The target is a peptidase from Parasutterella excrementihominis.

Target sequence: MRFGSFKNKNLEQFVVNGKTKGIRQDLIPNLAHLLTVMRFTGKPEGFDPKWRCHFLCQSGRYSLTVKGAWRLTFAFSGEEAVAIDLEQYH

Starting nanobody, numbered sequentially along the chain: QVQLVESGGGLVQAGGSLRLSCTASGRIDSLYAMAWFRQAPGKEREFLATVPFILNLTYYMDSVKGRFTISRDKGKNTVYLQMDSLKPEDTAVYYCTAVLRSKSPPLYWGQGTQVTVSS

Predicted structure:
Amino acid sequence: MRFGSFKNKNLEQFVVNGKTKGIRQDLIPNLAHLLTVMRFTGKPEGFDPKWRCHFLCQSGRYSLTVKGAWRLTFAFSGEEAVAIDLEQYH
Amino acid sequence: QVQLVESGGGLVQAGGSLRLSCTASGRIDSLYAMAWFRQAPGKEREFLATVPFILNLTYYMDSVKGRFTISRDKGKNTVYLQMDSLKPEDTAVYYCTAVLRSKSPPLYWGQGTQVTVSS
């Protein structure tokens, strides 16, 4: 899928420029894999089950488990992922 | 703006091995990742493996993990797919794909190379 927008500016810098500033070091390997897989898949069914892709009805967003309580979240706008964010859940 | 040239496909017996290669050329200075897909007759195109260039870490779908290995030649924008313990169900057209570093880059695709695994 294409990336239409980022809610998290540090994620944007990571994707566009490879910069890791402002991202916890222990999340980087899994973020690199998830963001790269997202580039090549166009639909939620394309994610490997280990990423626990699921839809959050209350926000209208998809959630992928990065590590522990950390989630990579986004919504679809057409074929694009939008408002891409890194969130810590409890 | 990016050209992908695939090679290494062919006919092989079950249990055999093949090595596919893909070389990216053209405007490749911002290359973000390369990946392998396959499409079997009557099925949708299936993602297999990728190597992101920013961390040089490989990722595999579970269906091929342990049998297939993706690797990168650091001196060339070339990726390889080593396929071992091939099964008839691995018969497909194998595609190389690439993406540039940007917010919304297009995917670039190779022509595909046929892999046929006979029993």

All structures and binding outcomes described here come from computation, and none has been measured.

## Trial 1: position 58

The mutation T58->P, in the binder's CDR2, gives stronger predicted binding than the starting sequence. Proline keeps the backbone hydrogen bond to target H33, and neighbouring L57 gains one. Binder Y59 switches its hydrogen bond from target W51 to D48, while binder E44 loses its salt bridge to target K43. Proline may hold the loop in a favourable shape. This design becomes the parent sequence.

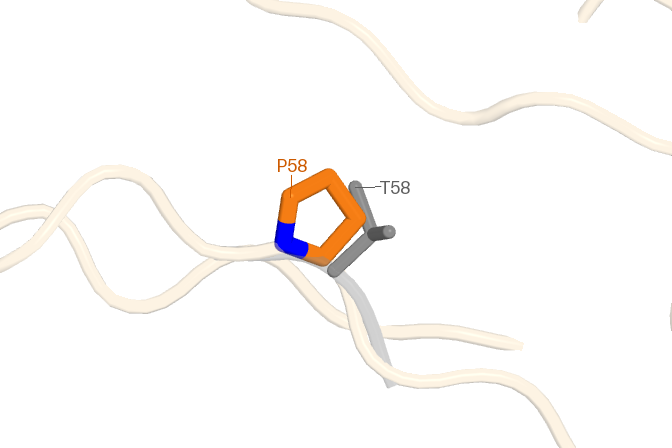
T58->P, with no target residue near enough to draw; close-ups show old side chains in gray, new ones in orange and target residues in blue. In every panel, a dashed line is a polar contact in that particular model; the description keeps to bonds found in a majority of the models.

## Trial 2: positions 50 and 106

With T50->W/P106->D, predicted binding is weaker than for the parent sequence. In CDR2, T50 lies against target T36 and F40, whereas tryptophan meets H33, T36 and V37. Binder F47 and Y59 lose target V37, suggesting that the large ring crowds its neighbours. CDR3 position 106 has no stable contact with either side chain, but could still contribute to the loss.

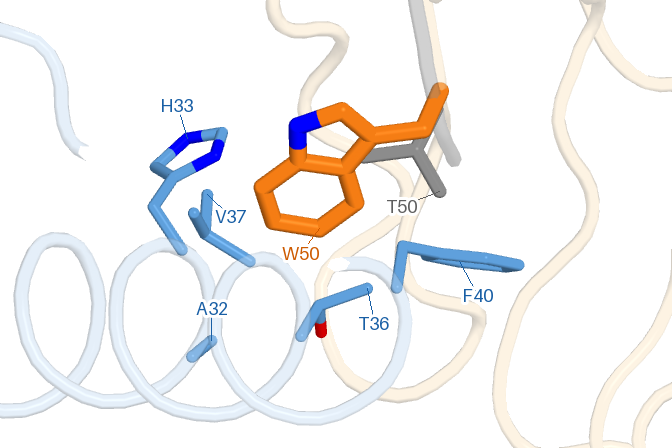
T50->W beside target H33, T36, V37 and F40.

## Trial 3: positions 59 and 104

The modelled interface deteriorates under Y59->H/S104->T. Binder Y59 spans target H33, V37 and W51 and hydrogen-bonds to D48. The shorter histidine keeps V37 and bonds to H33, but reaches neither D48 nor W51. In CDR3, position 104 exchanges packing on target R2 for a faint contact with F3. Reduced reach at 59 is a plausible cause, though the mutations are not separated here.

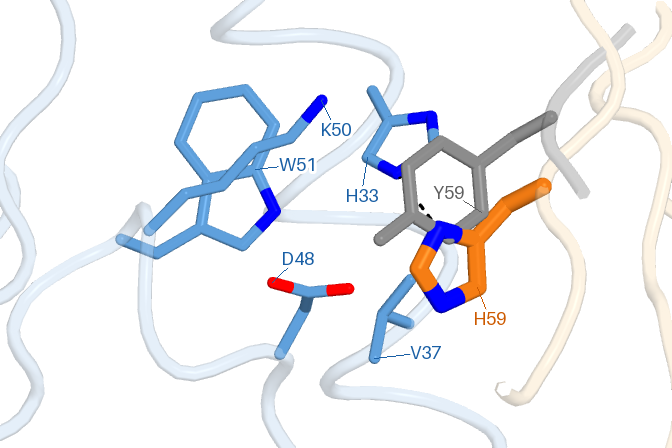
Y59->H among target H33, V37, D48 and W51.

## Trial 4: positions 99 and 105

The CDR3 pair V99->A/P105->S brings a predicted gain. Alanine preserves the valine's packing on target R39 and F40. Where proline only rests against R39, serine hydrogen-bonds to it through both backbone and side chain, while binder S102 and K103 give up their backbone bonds to that arginine. The loop appears to resettle, and neither mutation can be credited alone. Both enter the parent sequence.

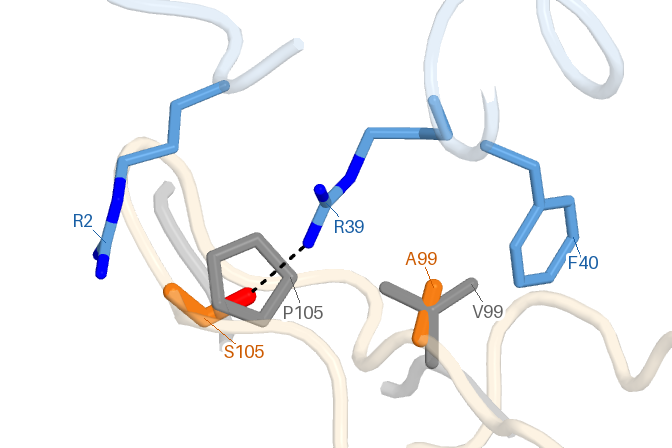
V99->A/P105->S with target R2, R39 and F40.

## Trial 5: positions 35 and 54

A35->S/I54->R produces a predicted loss. Position 35, in CDR1, remains against target F40, although a hydroxyl is a less natural partner for that ring than a methyl. In CDR2, I54 covers target F14 and G18, but arginine leaves them to contact N17 and hydrogen-bond to its backbone. Either change may sacrifice useful nonpolar contact.

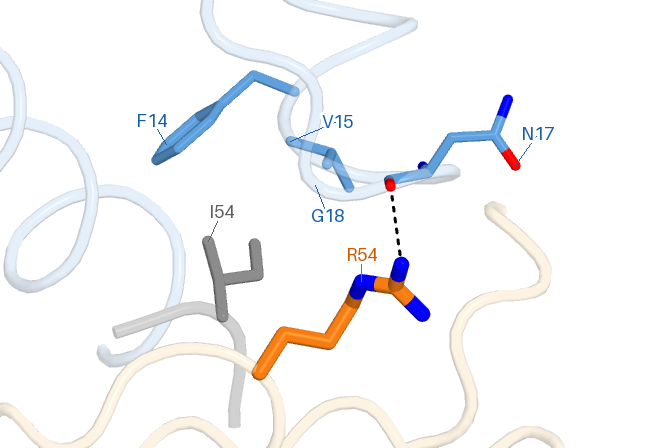
I54->R near target F14, N17 and G18.

## Trial 6: positions 52 and 58

Predicted binding is much weaker with P52->R/P58->T. Binder P52 sits against target A32 and T36, while arginine instead hydrogen-bonds to the backbone of F14 and V15. Threonine at 58 only grazes target H33, and binder Y32, I54 and L55 all lose contacts. Removing both prolines probably unsettles CDR2; since this also reverses the gain of trial 1, the arginine's share is uncertain.

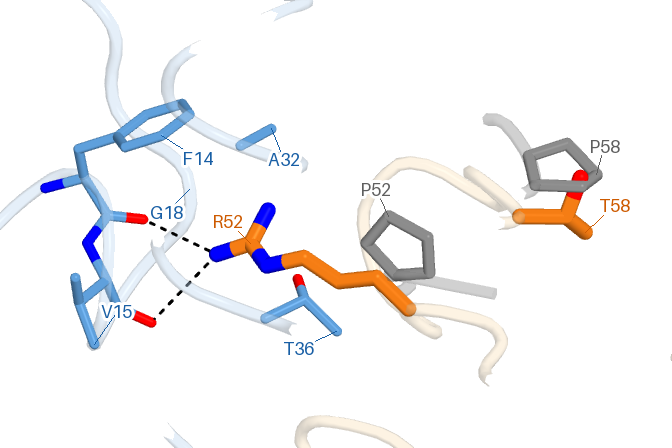
P52->R/P58->T with target F14, V15, A32 and T36.

## Trial 7: positions 101 and 107

Combining R101->G/L107->K in CDR3 weakens predicted binding. Glycine has no side chain to replace the packing of R101 on target V16. Lysine at 107 retains target F40 but loses R39, whose positive charge may repel it. Framework residue F47 also parts from target F40. The cost could arise at either position.

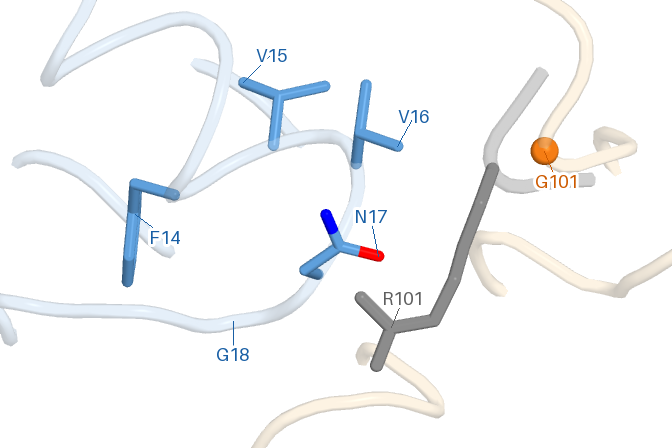
R101->G beside target V15, V16 and N17.

## Trial 8: position 107

On its own, L107->S makes the modelled interface deteriorate. Leucine lies against target R39 and F40, which the small, polar serine scarcely reaches, and binder F47 again loses F40. New backbone hydrogen bonds from binder S102 and K103 do not compensate. Together with the lysine variant, this suggests that position 107 needs a substantial hydrophobic side chain.

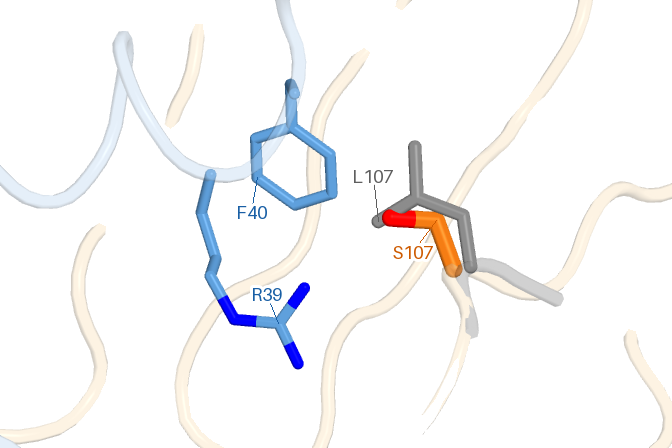
L107->S next to target R39 and F40.

## Trial 9: position 55

L55->N leaves predicted binding essentially unchanged. The CDR2 leucine packs against target I28 and A32, whereas asparagine only brushes P29 and A32, and binder L57 loses its packing on target H33. These losses have no evident cost, so this hydrophobic contact may be dispensable. The parent sequence keeps leucine.

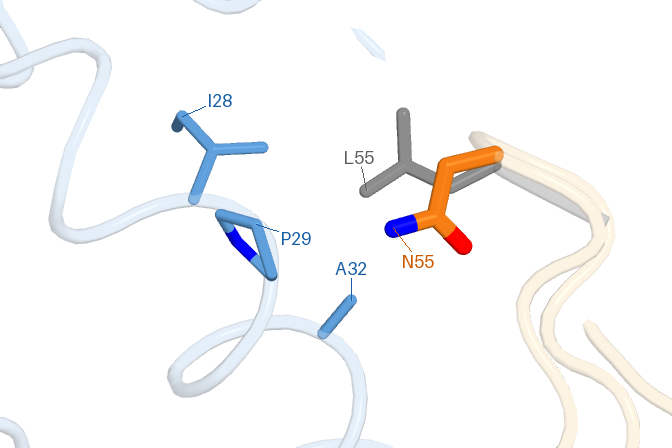
L55->N near target I28, P29 and A32.

## Trial 10: position 106

P106->W causes a large predicted loss. The CDR3 proline makes only marginal contact with target R2 and R39, and the tryptophan variant cannot be placed reliably on the target, so contacts offer no explanation. Proline may support the loop's shape, or the bulky ring may simply not fit.

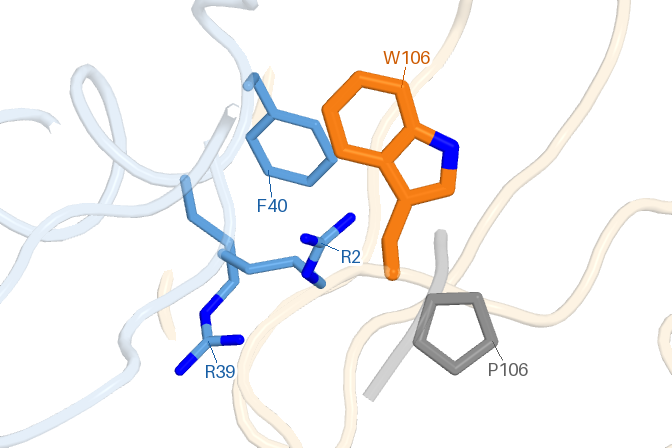
P106->W with target R2, R39 and F40.

## Trial 11: positions 58 and 101

For P58->K/R101->S, predicted binding is weaker. Lysine makes no lasting target contact, and the backbone hydrogen bonds from binder positions 57 and 58 to target H33 disappear. Serine at 101 barely reaches target V15 and V16, where arginine packs on V16. The result fits a shaping role for P58, although the shortened side chain at 101 may also matter.

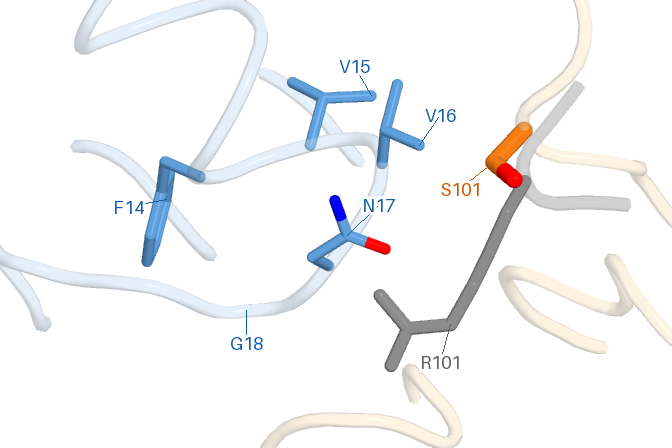
R101->S beside target V15 and V16.

## Trial 12: position 59

The modelled interface deteriorates sharply with Y59->R. Arginine might seem a good partner for target D48, yet it turns toward P29 and H33 and hydrogen-bonds to N30, abandoning the tyrosine's contacts with V37, D48 and W51. Binder F47, P52 and L57 lose contacts too. This site seems to need an aromatic ring that fills it.

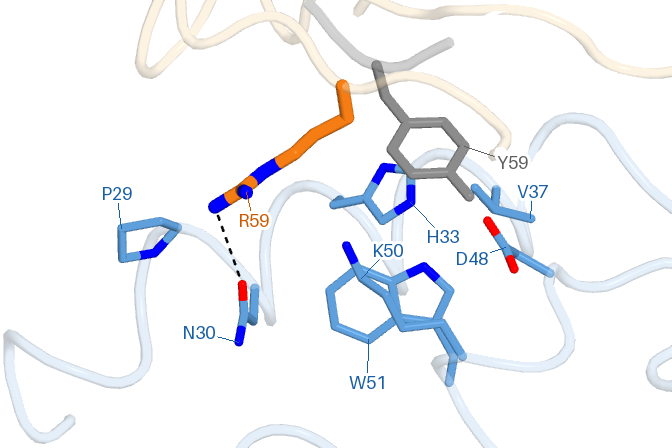
Y59->R among target P29, N30, H33, V37, D48 and W51.

## Trial 13: position 103

With K103->Y in CDR3, the modelled interface improves. Lysine packs on target F6 and forms a salt bridge with E12. Tyrosine keeps F6, hydrogen-bonds to E12, extends over F3, V15 and V16, and pairs its backbone with that of F3. Binder S105 loses its side-chain bond to target R39. The ring probably suits this largely hydrophobic patch while its hydroxyl satisfies the glutamate. Y103 joins the parent sequence.

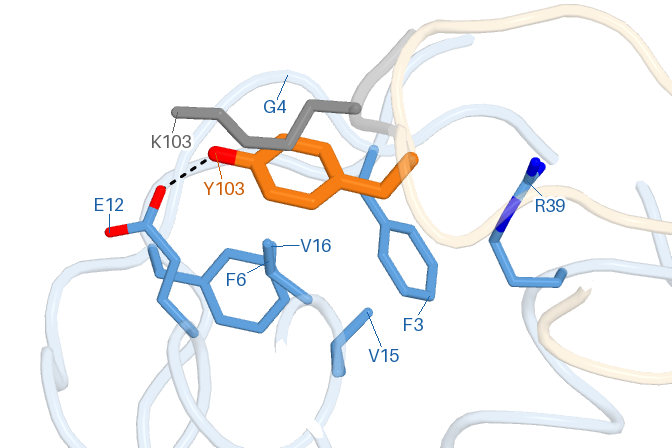
K103->Y against target F3, F6, E12, V15 and V16.

## Trial 14: position 102

S102->T yields neither a predicted gain nor a loss. Both side chains make only glancing contact with target R39, so the added methyl apparently finds little to pack against or clash with. Serine is retained at this CDR3 position.

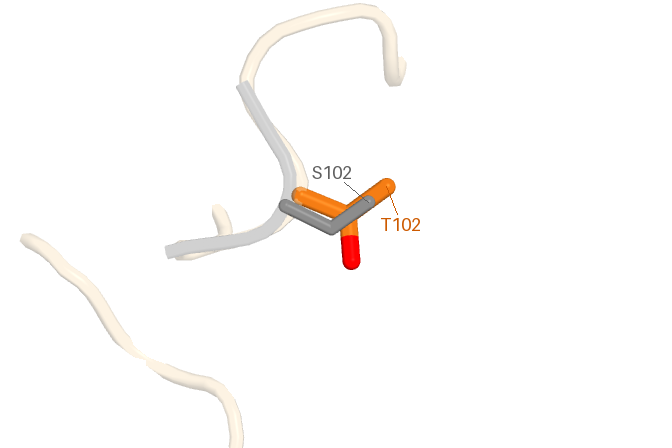
S102->T, with no target residue close enough to be drawn.

## Trial 15: positions 59 and 98

Y59->W/A98->L results in a predicted loss. Tryptophan preserves the packing on target H33, V37, D48 and W51 but not the hydrogen bond to D48, and binder P58 loses its backbone bond to H33. In CDR3, position 98 hardly touches target F40 as either residue. The tyrosine hydroxyl may therefore matter, though an effect of the larger leucine cannot be excluded.

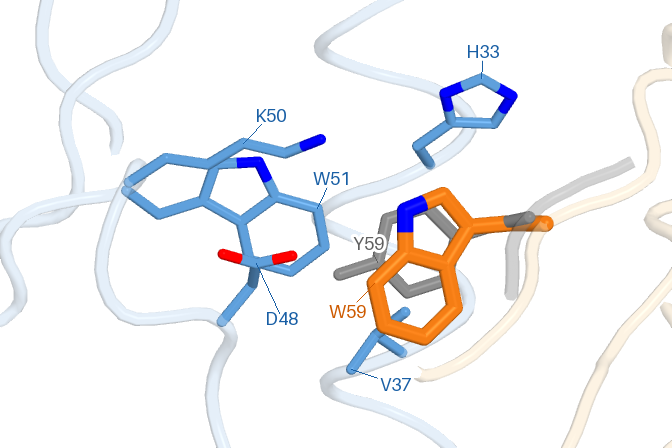
Y59->W among target H33, V37, D48 and W51.

## Trial 16: position 103

Predicted binding weakens with Y103->R. Arginine restores a salt bridge to target E12 and still packs on F3 and F6, but gives up V15, V16 and the backbone pairing with F3. Binder Y32 also loses a hydrogen bond to target T36. As with lysine, charge pairing seems worth less here than the broad coverage of tyrosine.

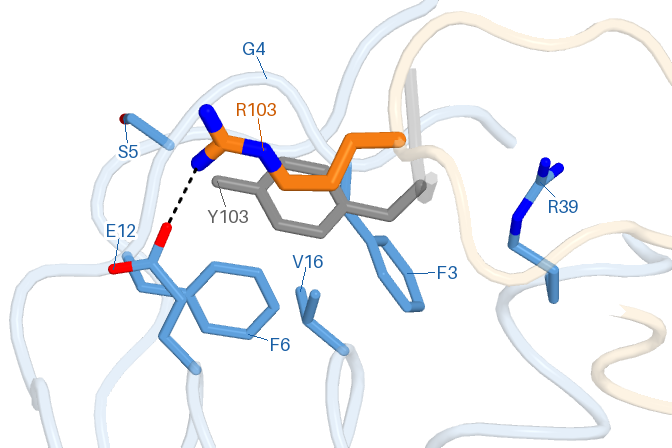
Y103->R near target F3, F6, E12 and V16.

## Trial 17: position 105

After S105->G, the modelled interface is about as good as before. Glycine keeps the backbone hydrogen bond to target R39, although binder R101 loses its bond to the backbone of target V16. Position 105 thus appears to act through its main chain. The parent sequence keeps serine.

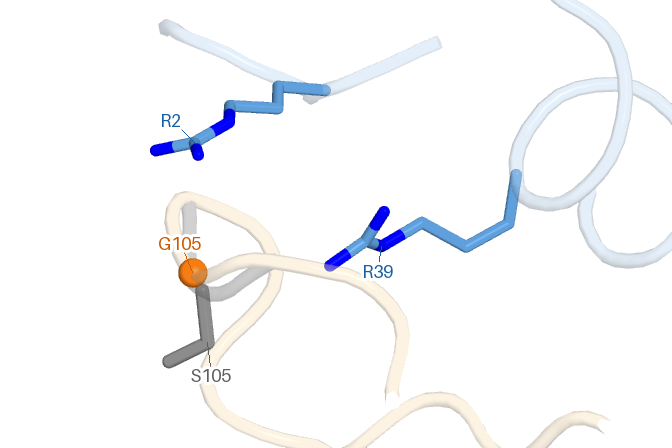
S105->G beside target R2 and R39.

## Trial 18: position 104

S104->T makes no appreciable difference to predicted binding and is not retained. Serine skims target R2 and F3, and threonine adds only a faint contact with G4. This tolerance points to Y59->H as the likelier cause of the loss in trial 3, although the parent sequence has since changed.

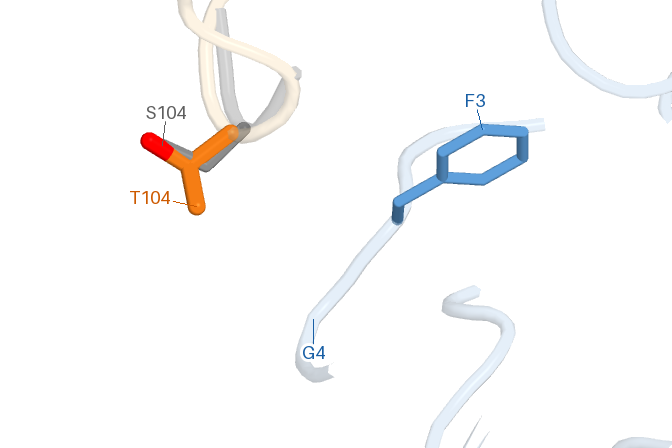
S104->T near target F3 and G4.

## What the predictions favour

The best design is that of trial 13, carrying T58->P/V99->A/K103->Y/P105->S. Its interface is modelled with confidence, and its predicted binding is much stronger than that of the starting nanobody.

Final sequence: QVQLVESGGGLVQAGGSLRLSCTASGRIDSLYAMAWFRQAPGKEREFLATVPFILNLPYYMDSVKGRFTISRDKGKNTVYLQMDSLKPEDTAVYYCTAALRSYSSPLYWGQGTQVTVSS

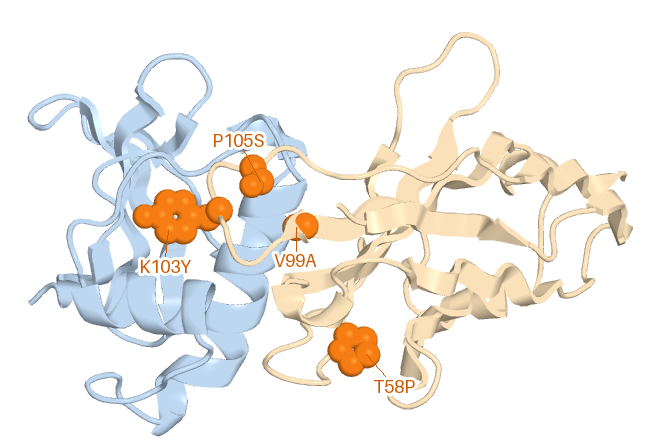
The final complex, with the target pale blue, the binder pale orange and the side chains that differ from the start as orange spheres.

The predictions favour a binder that covers the target's helical face from H33 to F40. Target F40 is surrounded by binder A33, A35, F37, F47, T50, T97, A99 and L107, with leucine preferred to serine at 107. Tyrosines suit two sites where hydrophobic surface adjoins an acid: binder 59 at target V37, W51 and D48, and binder 103 at target F3, F6, V15, V16 and E12. Prolines are favoured at binder 58 and 106, probably for loop shape, and a small residue at 105 can offer its backbone to target R39. Binder positions 55, 102 and 104 tolerate the polar replacements tried.

The clearest things to avoid are arginine in place of either tyrosine, tryptophan at 106 and loss of hydrophobic bulk at 107. Evidence from paired mutations also argues, less firmly, against a large ring at 50, arginine at 52 or 54, and shortening R101.